Side-chain substitutions in a minibinder against a bacterial carrier domain

The target was a bacterial carrier domain-containing protein, or possibly one domain of it, with this sequence: MNERELIAGFIQELINEPVSDHASNLFEQGFLTSLDVLDLLAFLENTFGLEISEEDVDMESFGTIDGLVGLVERKRNLGVRQ

Its site spanned helices and adjoining loops and mixed hydrophobic, polar and acidic residues. The binder, 73 residues long, started as: MRKRRRKGYSEKALRLEAAYLNGDPEEIKEVLEELSEKRVKLLLLIAEELDPDAEEIIRILREILEERRKEKQ

Computed backbone of the complex, before any changes:
């Protein structure tokens, strides 16, 4: 099971809808709202052992499944560097 | 029809959703005040950057941060 599968599965469970287009902006589409962010942050931190900081947040990273996958890959590389 | 966020997700997230549906800023603030300052700042940033309908949440998060700043005096 890879990072994309984990993230896509979580997002689909969170919004209770399938998401076939991993590049679609989930906030723009109305599928995600600020109410969902607490659960999303906890998922990312607990599942991947990461710490999300303000530097990690932007429209390209948090609005799409593709962006979240890239964020996780980047953060795991930085964690290994430590 | 029961497929909701019931998988032991935090009571806080469920309370926040309920408070938001009631439309009561005081209830929303009560839930958000339980968050750490780091979590409040992250939520504020994400709401400001990504959620076109987050005006009320943003206002409340800003109030919480300002109140916490004053309490440090």
């Amino acid at each position: 099971m890879n990072e994309r599968e984990l993230i896509a599965g979580f997002i689909q469970e969170l919004i209770n809808e399938p998401v076939s287009d991993h590049a679609s902006n989930l906030f723009e589409q109305g599928f995600l709202t600020s109410l969902d962010v607490l659960d999303l942050l906890a998922f990312l931190e607990n599942t991947f052992g990461l710490e999300i900081s303000e530097e990690d947040v932007d429209m390209e990273s948090f609005g799409t499944i593709d962006g979240l996958v890239g964020l996780v890959e980047r953060k795991r590389n930085l964690g290994v560097r430590q | 029809m029961r497929k909701r966020r019931r998988k032991g997700y935090s009571e806080k997230a469920l309370r926040l959703e309920a408070a938001y549906l009631n439309g009561d800023p005081e209830e929303i603030k009560e839930v958000l005040e339980e968050l750490s300052e780091k979590r409040v700042k992250l939520l504020l940033l994400i709401a400001e950057e990504l959620d076109p309908d987050a005006e009320e949440i943003i206002r409340i998060l800003r109030e919480i941060l300002e109140e916490r700043r004053k309490e440090k005096q």

All structures and binding outcomes here were computed, and none was measured. Each trial was built on and compared with the best design so far, called the reference, and only improvements were carried forward.

Trial 1 combined Tyr9→Met and Glu49→Leu, and the predicted interaction with the target benefited. In the binder's N-terminal loop, Tyr9 had rested against target Phe10 and Asp39, whereas Met9 only grazed Asp39. On binder helix 3, Glu49 had skimmed target Met59, while Leu49 packed against target Asp58, possibly relieving repulsion between acids. Binder Lys38 also gained a hydrogen bond to the backbone of target Ile52. Both substitutions entered the reference.

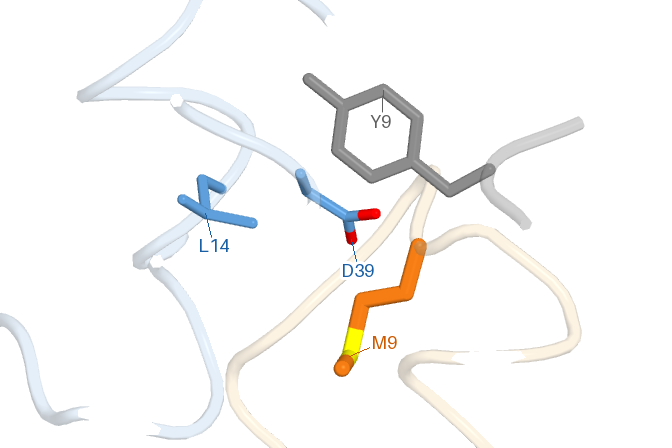
Tyr9→Met near target Leu14 and Asp39, with the old binder overlaid on the new pose, the old side chain gray, the new one orange and target residues blue. Throughout, dashed lines are the polar contacts of just the one model drawn; some don't hold up in repeat predictions, and the text doesn't count them.

In trial 2, Leu16→Val with Arg39→Tyr was predicted to give a poorer binder than the reference. Position 16, on helix 1, kept its contact with target Leu35. On helix 3, Tyr39 still met target Leu41 but replaced arginine's salt bridge to target Glu45 with packing and a hydrogen bond. The lost charge may have mattered, although binder Lys38 switched from target Glu51 to Glu45.

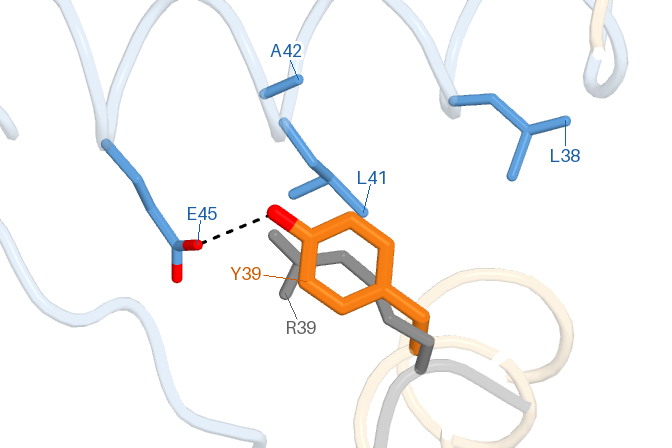
Arg39→Tyr beside target Leu38, Leu41, Ala42 and Glu45.

In trial 3, Leu42→Ala and Asp51→Ser rendered the modelled binder far less sticky toward the target. Leu42, on helix 3, had covered target Leu41, Ser53 and Glu54, a surface alanine hardly reached. Asp51, in the following loop, had packed against target Phe27 and Thr33 and hydrogen-bonded to the side chain and backbone of target Ser34; serine made only faint contact. Either loss could have been responsible.

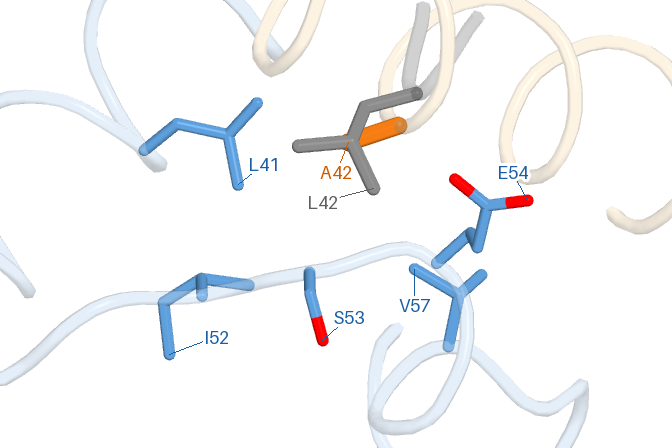
Leu42→Ala among target Leu41, Ile52, Ser53, Glu54 and Val57.

Trial 4 introduced Lys7→Asn, and the computed interaction was essentially unaffected. Both loop side chains merely brushed target Glu13. New contacts elsewhere, including binder Lys12 against target Leu38, brought no clear gain, and Lys7 stayed.

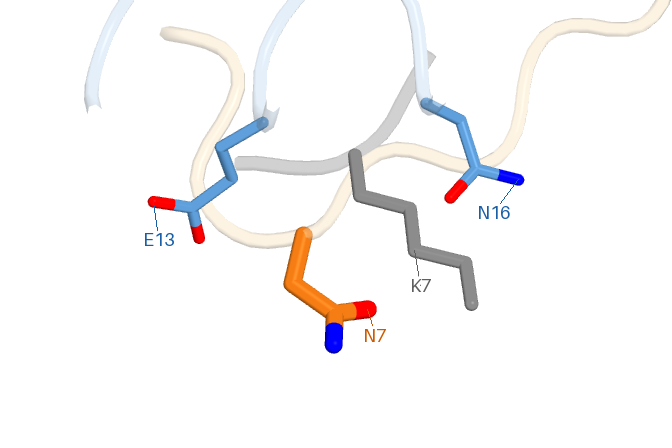
Lys7→Asn near target Glu13 and Asn16.

In trial 5, Leu49→Met was predicted to leave binding about unchanged. Methionine extended the contact from target Asp58 to neighbouring Val57 and Met59. Either hydrophobic side chain seemed adequate, and the reference kept leucine.

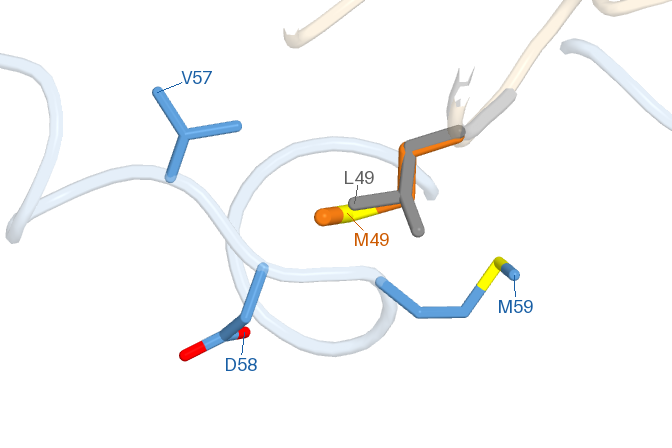
Leu49→Met beside target Val57, Asp58 and Met59.

In trial 6, Lys41→Arg made the modelled binder neither more nor less sticky. Both helix 3 side chains lay against target Glu54, preserving a positive charge beside the acid. Lysine was retained.

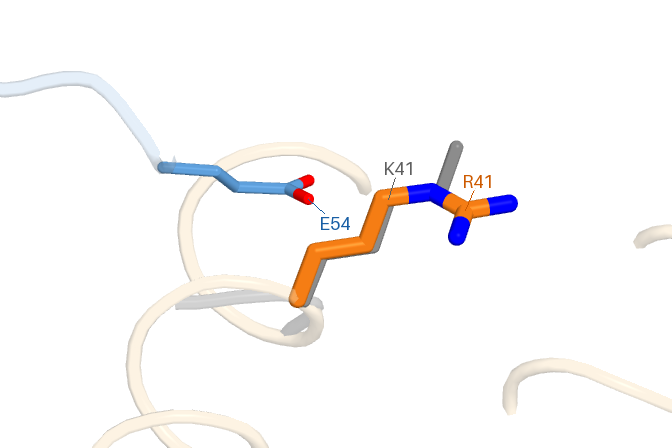
Lys41→Arg beside target Glu54.

Trial 7 made Leu43→Phe, and the predicted interaction improved. Leucine had reached from helix 3 to target Val37; the larger ring also met target Ser34 and Leu38. Broader coverage of this largely hydrophobic patch probably explained the gain, and Phe43 joined the reference.

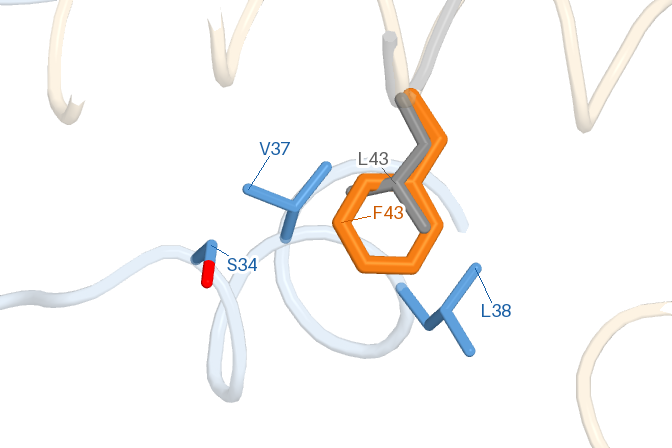
Leu43→Phe beside target Ser34, Val37 and Leu38.

In trial 8, Arg6→Lys with Leu49→Glu was expected to leave a weaker binder than the reference. In the loop, Lys6 kept the salt bridge to target Asp36 and the hydrogen bond to the target Phe31 backbone, but lost arginine's bond to the target Leu14 backbone. Glu49 gave up leucine's packing along target Val57, Asp58 and Met59, perhaps repelled by the aspartate. The effects could not be separated.

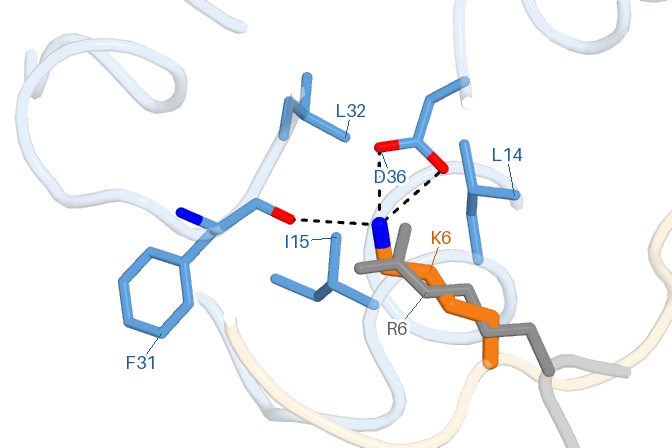
Arg6→Lys among target Leu14, Ile15, Phe31, Leu32 and Asp36.

In trial 9, Met9→His and Asp51→Leu rendered the binder much less sticky in the prediction. Position 9 stayed in marginal contact. Leu51 still packed against target Phe27, Thr33 and Ser34, but its hydrocarbon side chain could not reproduce the hydrogen bonds to Ser34, suggesting that packing alone was insufficient. Binder Arg6 also lost its bonds to target Phe31 and Asp36.

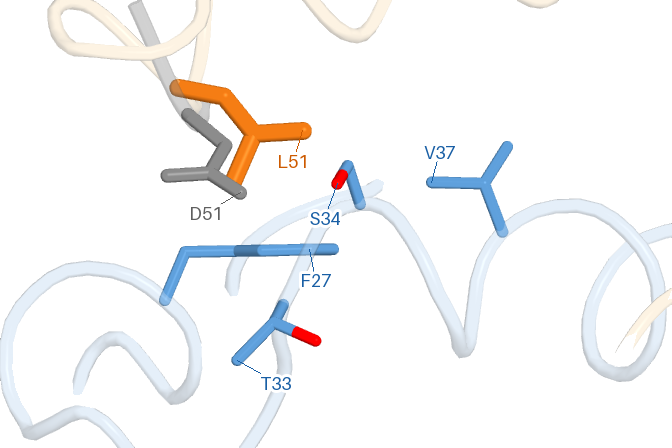
Asp51→Leu beside target Phe27, Thr33, Ser34 and Val37.

Trial 10 paired Tyr20→Met with Leu45→Ala, and the computed interaction suffered. On helix 1, the tyrosine ring had leaned on target Leu35, which methionine scarcely reached. On helix 3, Ala45 met target Val57 where leucine had met target Glu54. Reduced bulk at either position may have loosened the fit.

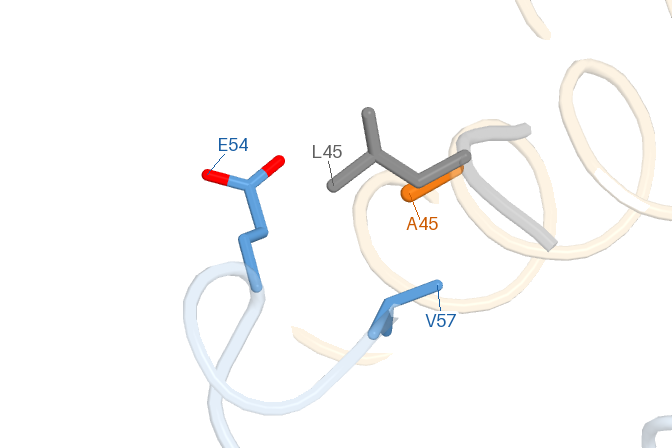
Leu45→Ala near target Glu54 and Val57.

In trial 11, Phe43→Ser was predicted to give a poorer binder than the reference. Serine only grazed target Val37, Leu38 and Leu41, and binder Arg6 lost its hydrogen bond to target Phe31. Removing the ring probably cost useful packing in this setting.

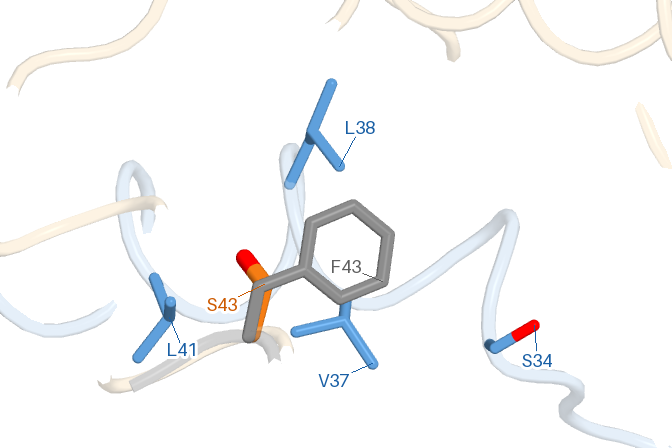
Phe43→Ser beside target Ser34, Val37, Leu38 and Leu41.

In trial 12, Arg4→Lys and Leu50→Ile made the modelled binder far less sticky. Loop position 4 had little contact either way. Leu50, ending helix 3, had nestled among target Phe27, Met59, Phe62 and Gly63; isoleucine, which branches nearer the backbone, lost Phe62 and Gly63. A shape mismatch was plausible, though binder Arg6 also lost its bonds to target Phe31 and Asp36.

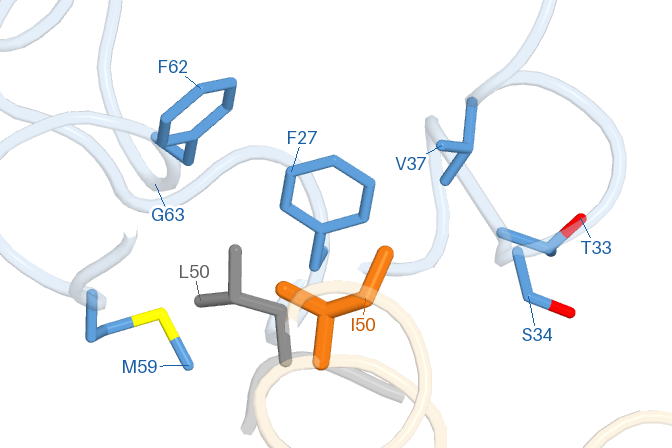
Leu50→Ile among target residues including Phe27, Met59, Phe62 and Gly63.

Trial 13 combined Arg2→Thr and Lys41→Glu, and the predicted interaction weakened. Loop position 2 lost only a glancing contact with target Phe31. Glu41 put a negative charge close to target Glu54, where lysine had packed, making repulsion a likely contributor.

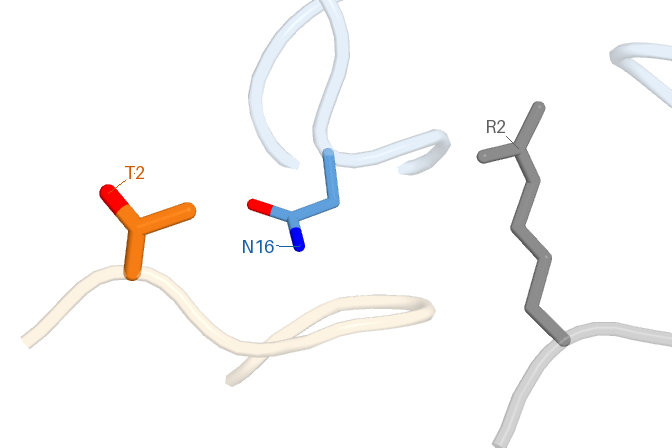
Arg2→Thr with target Asn16, the old binder overlaid on the new pose.

In trial 14, Phe43→Leu with Leu50→Trp was expected to bind less well than the reference. Leu43 lost the contact with target Ser34, reversing an earlier favorable substitution. Trp50 kept target Phe27 and Phe62 but traded Met59 and Gly63 for Ser61, and binder Leu49 left target Asp58. The bulky indole may have fitted poorly.

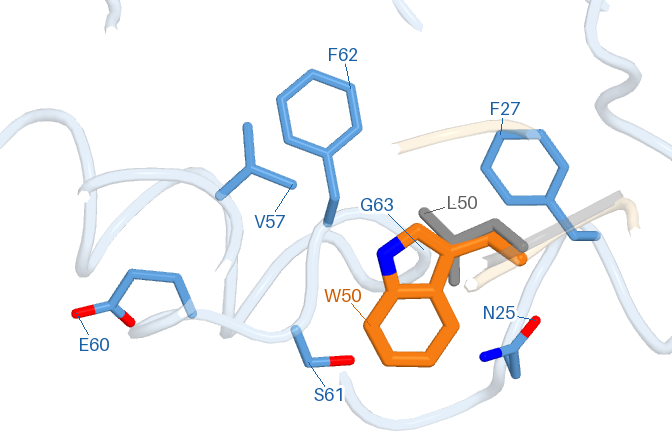
Leu50→Trp among target residues including Phe27, Ser61, Phe62 and Gly63.

In trial 15, Arg5→Pro and Phe43→Asn rendered the modelled binder stickier. Arg5 had lacked a stable partner, whereas the Pro5 backbone hydrogen-bonded to target Asn16, perhaps because proline restrained the loop. Asn43 kept only target Val37 from the ring's contacts, which did not explain a gain. Elsewhere, binder Arg6 picked up target Ile15, and binder Ala13 replaced binder Leu35 against target Leu38. Both substitutions entered the reference, and neither could be credited alone.

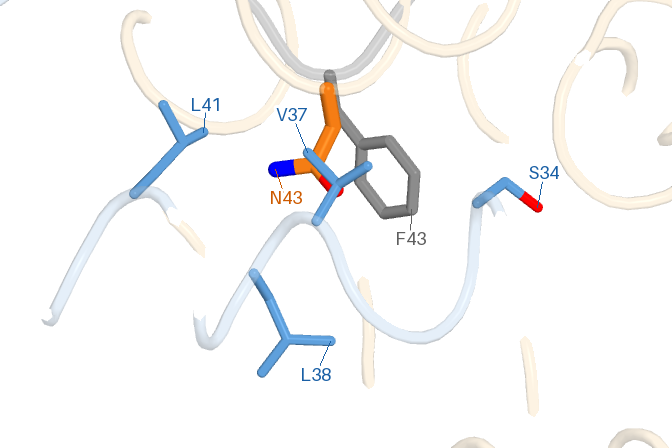
Phe43→Asn beside target Ser34, Val37, Leu38 and Leu41.

Trial 16 made Arg4→Leu and Arg39→Leu, and the computed interaction suffered greatly. Arg4 had by then settled against target Glu17, while Leu4 only brushed target Asn16. Leu39 lost the salt bridge to target Glu45 and most of the contact with target Leu41. Each substitution removed a positive charge beside a target acid, a plausible cause of the decline.

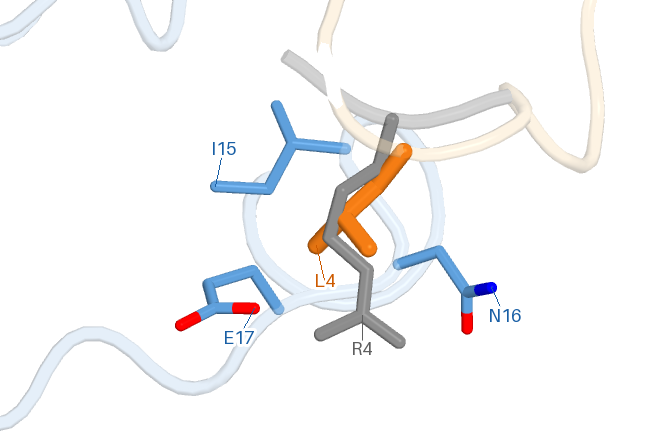
Arg4→Leu near target Ile15, Asn16 and Glu17.

In trial 17, Lys7→Arg with Met9→Tyr was predicted to leave a far poorer binder than the reference. Arg7 stayed against target Asn16 but lost the backbone-to-backbone hydrogen bond with target Leu14, against which Tyr9 now packed. Binder Ala13 and Ile57 also left target Leu38 and Leu35, respectively. The larger side chains may have displaced the loop.

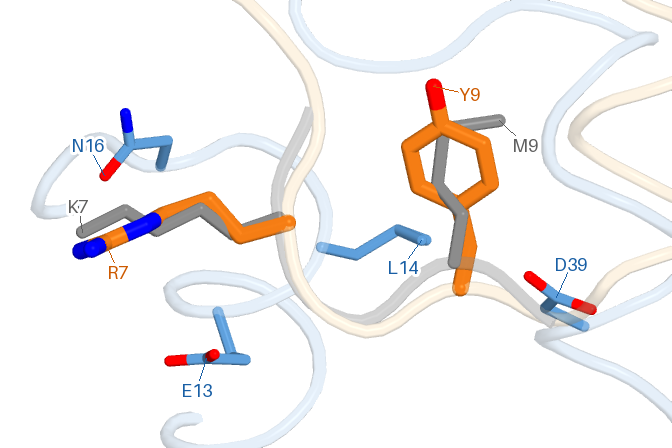
Lys7→Arg and Met9→Tyr near target Glu13, Leu14, Asn16 and Asp39.

The best design came from trial 15 and differed from the start by Arg5→Pro, Tyr9→Met, Leu43→Asn and Glu49→Leu. It was predicted to bind far better than the starting design, with a confidently modelled interface. Its sequence was: MRKRPRKGMSEKALRLEAAYLNGDPEEIKEVLEELSEKRVKLNLLIAELLDPDAEEIIRILREILEERRKEKQ

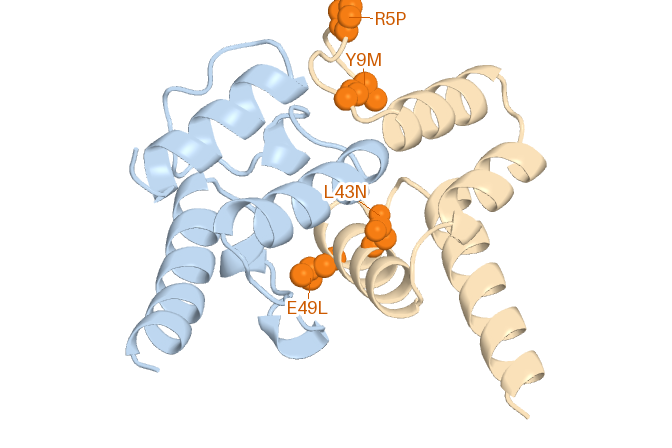
The final complex, with the target pale blue, the binder pale orange and side chains that differ from the start as orange spheres.

The predictions favored a hydrophobic face on binder helix 3, bordered by positive charge. Binder Leu42, Leu45, Ile46 and Leu50 covered the surface around target Phe27, Val37, Leu41, Val57 and Phe62, and leucine or methionine served at binder position 49. Binder Arg39 paired with target Glu45, and lysine or arginine at 41 suited target Glu54. Binder Asp51 supplied hydrogen bonds to target Ser34, while binder Leu16 and Tyr20 covered target Leu35. In the binder's N-terminal loop, Pro5 and Lys7 made backbone hydrogen bonds and Arg6 bridged to target Asp36. At binder position 43, phenylalanine beat leucine and serine in isolation, and asparagine was tested only alongside Pro5.

The predictions disfavored acids at binder positions 41 and 49, neutral replacements for Arg39 or Asp51, alanine at 42 or 45, isoleucine or tryptophan at 50, and aromatic rings at 9. These cautions came from paired substitutions, so the share belonging to each position remained an inference.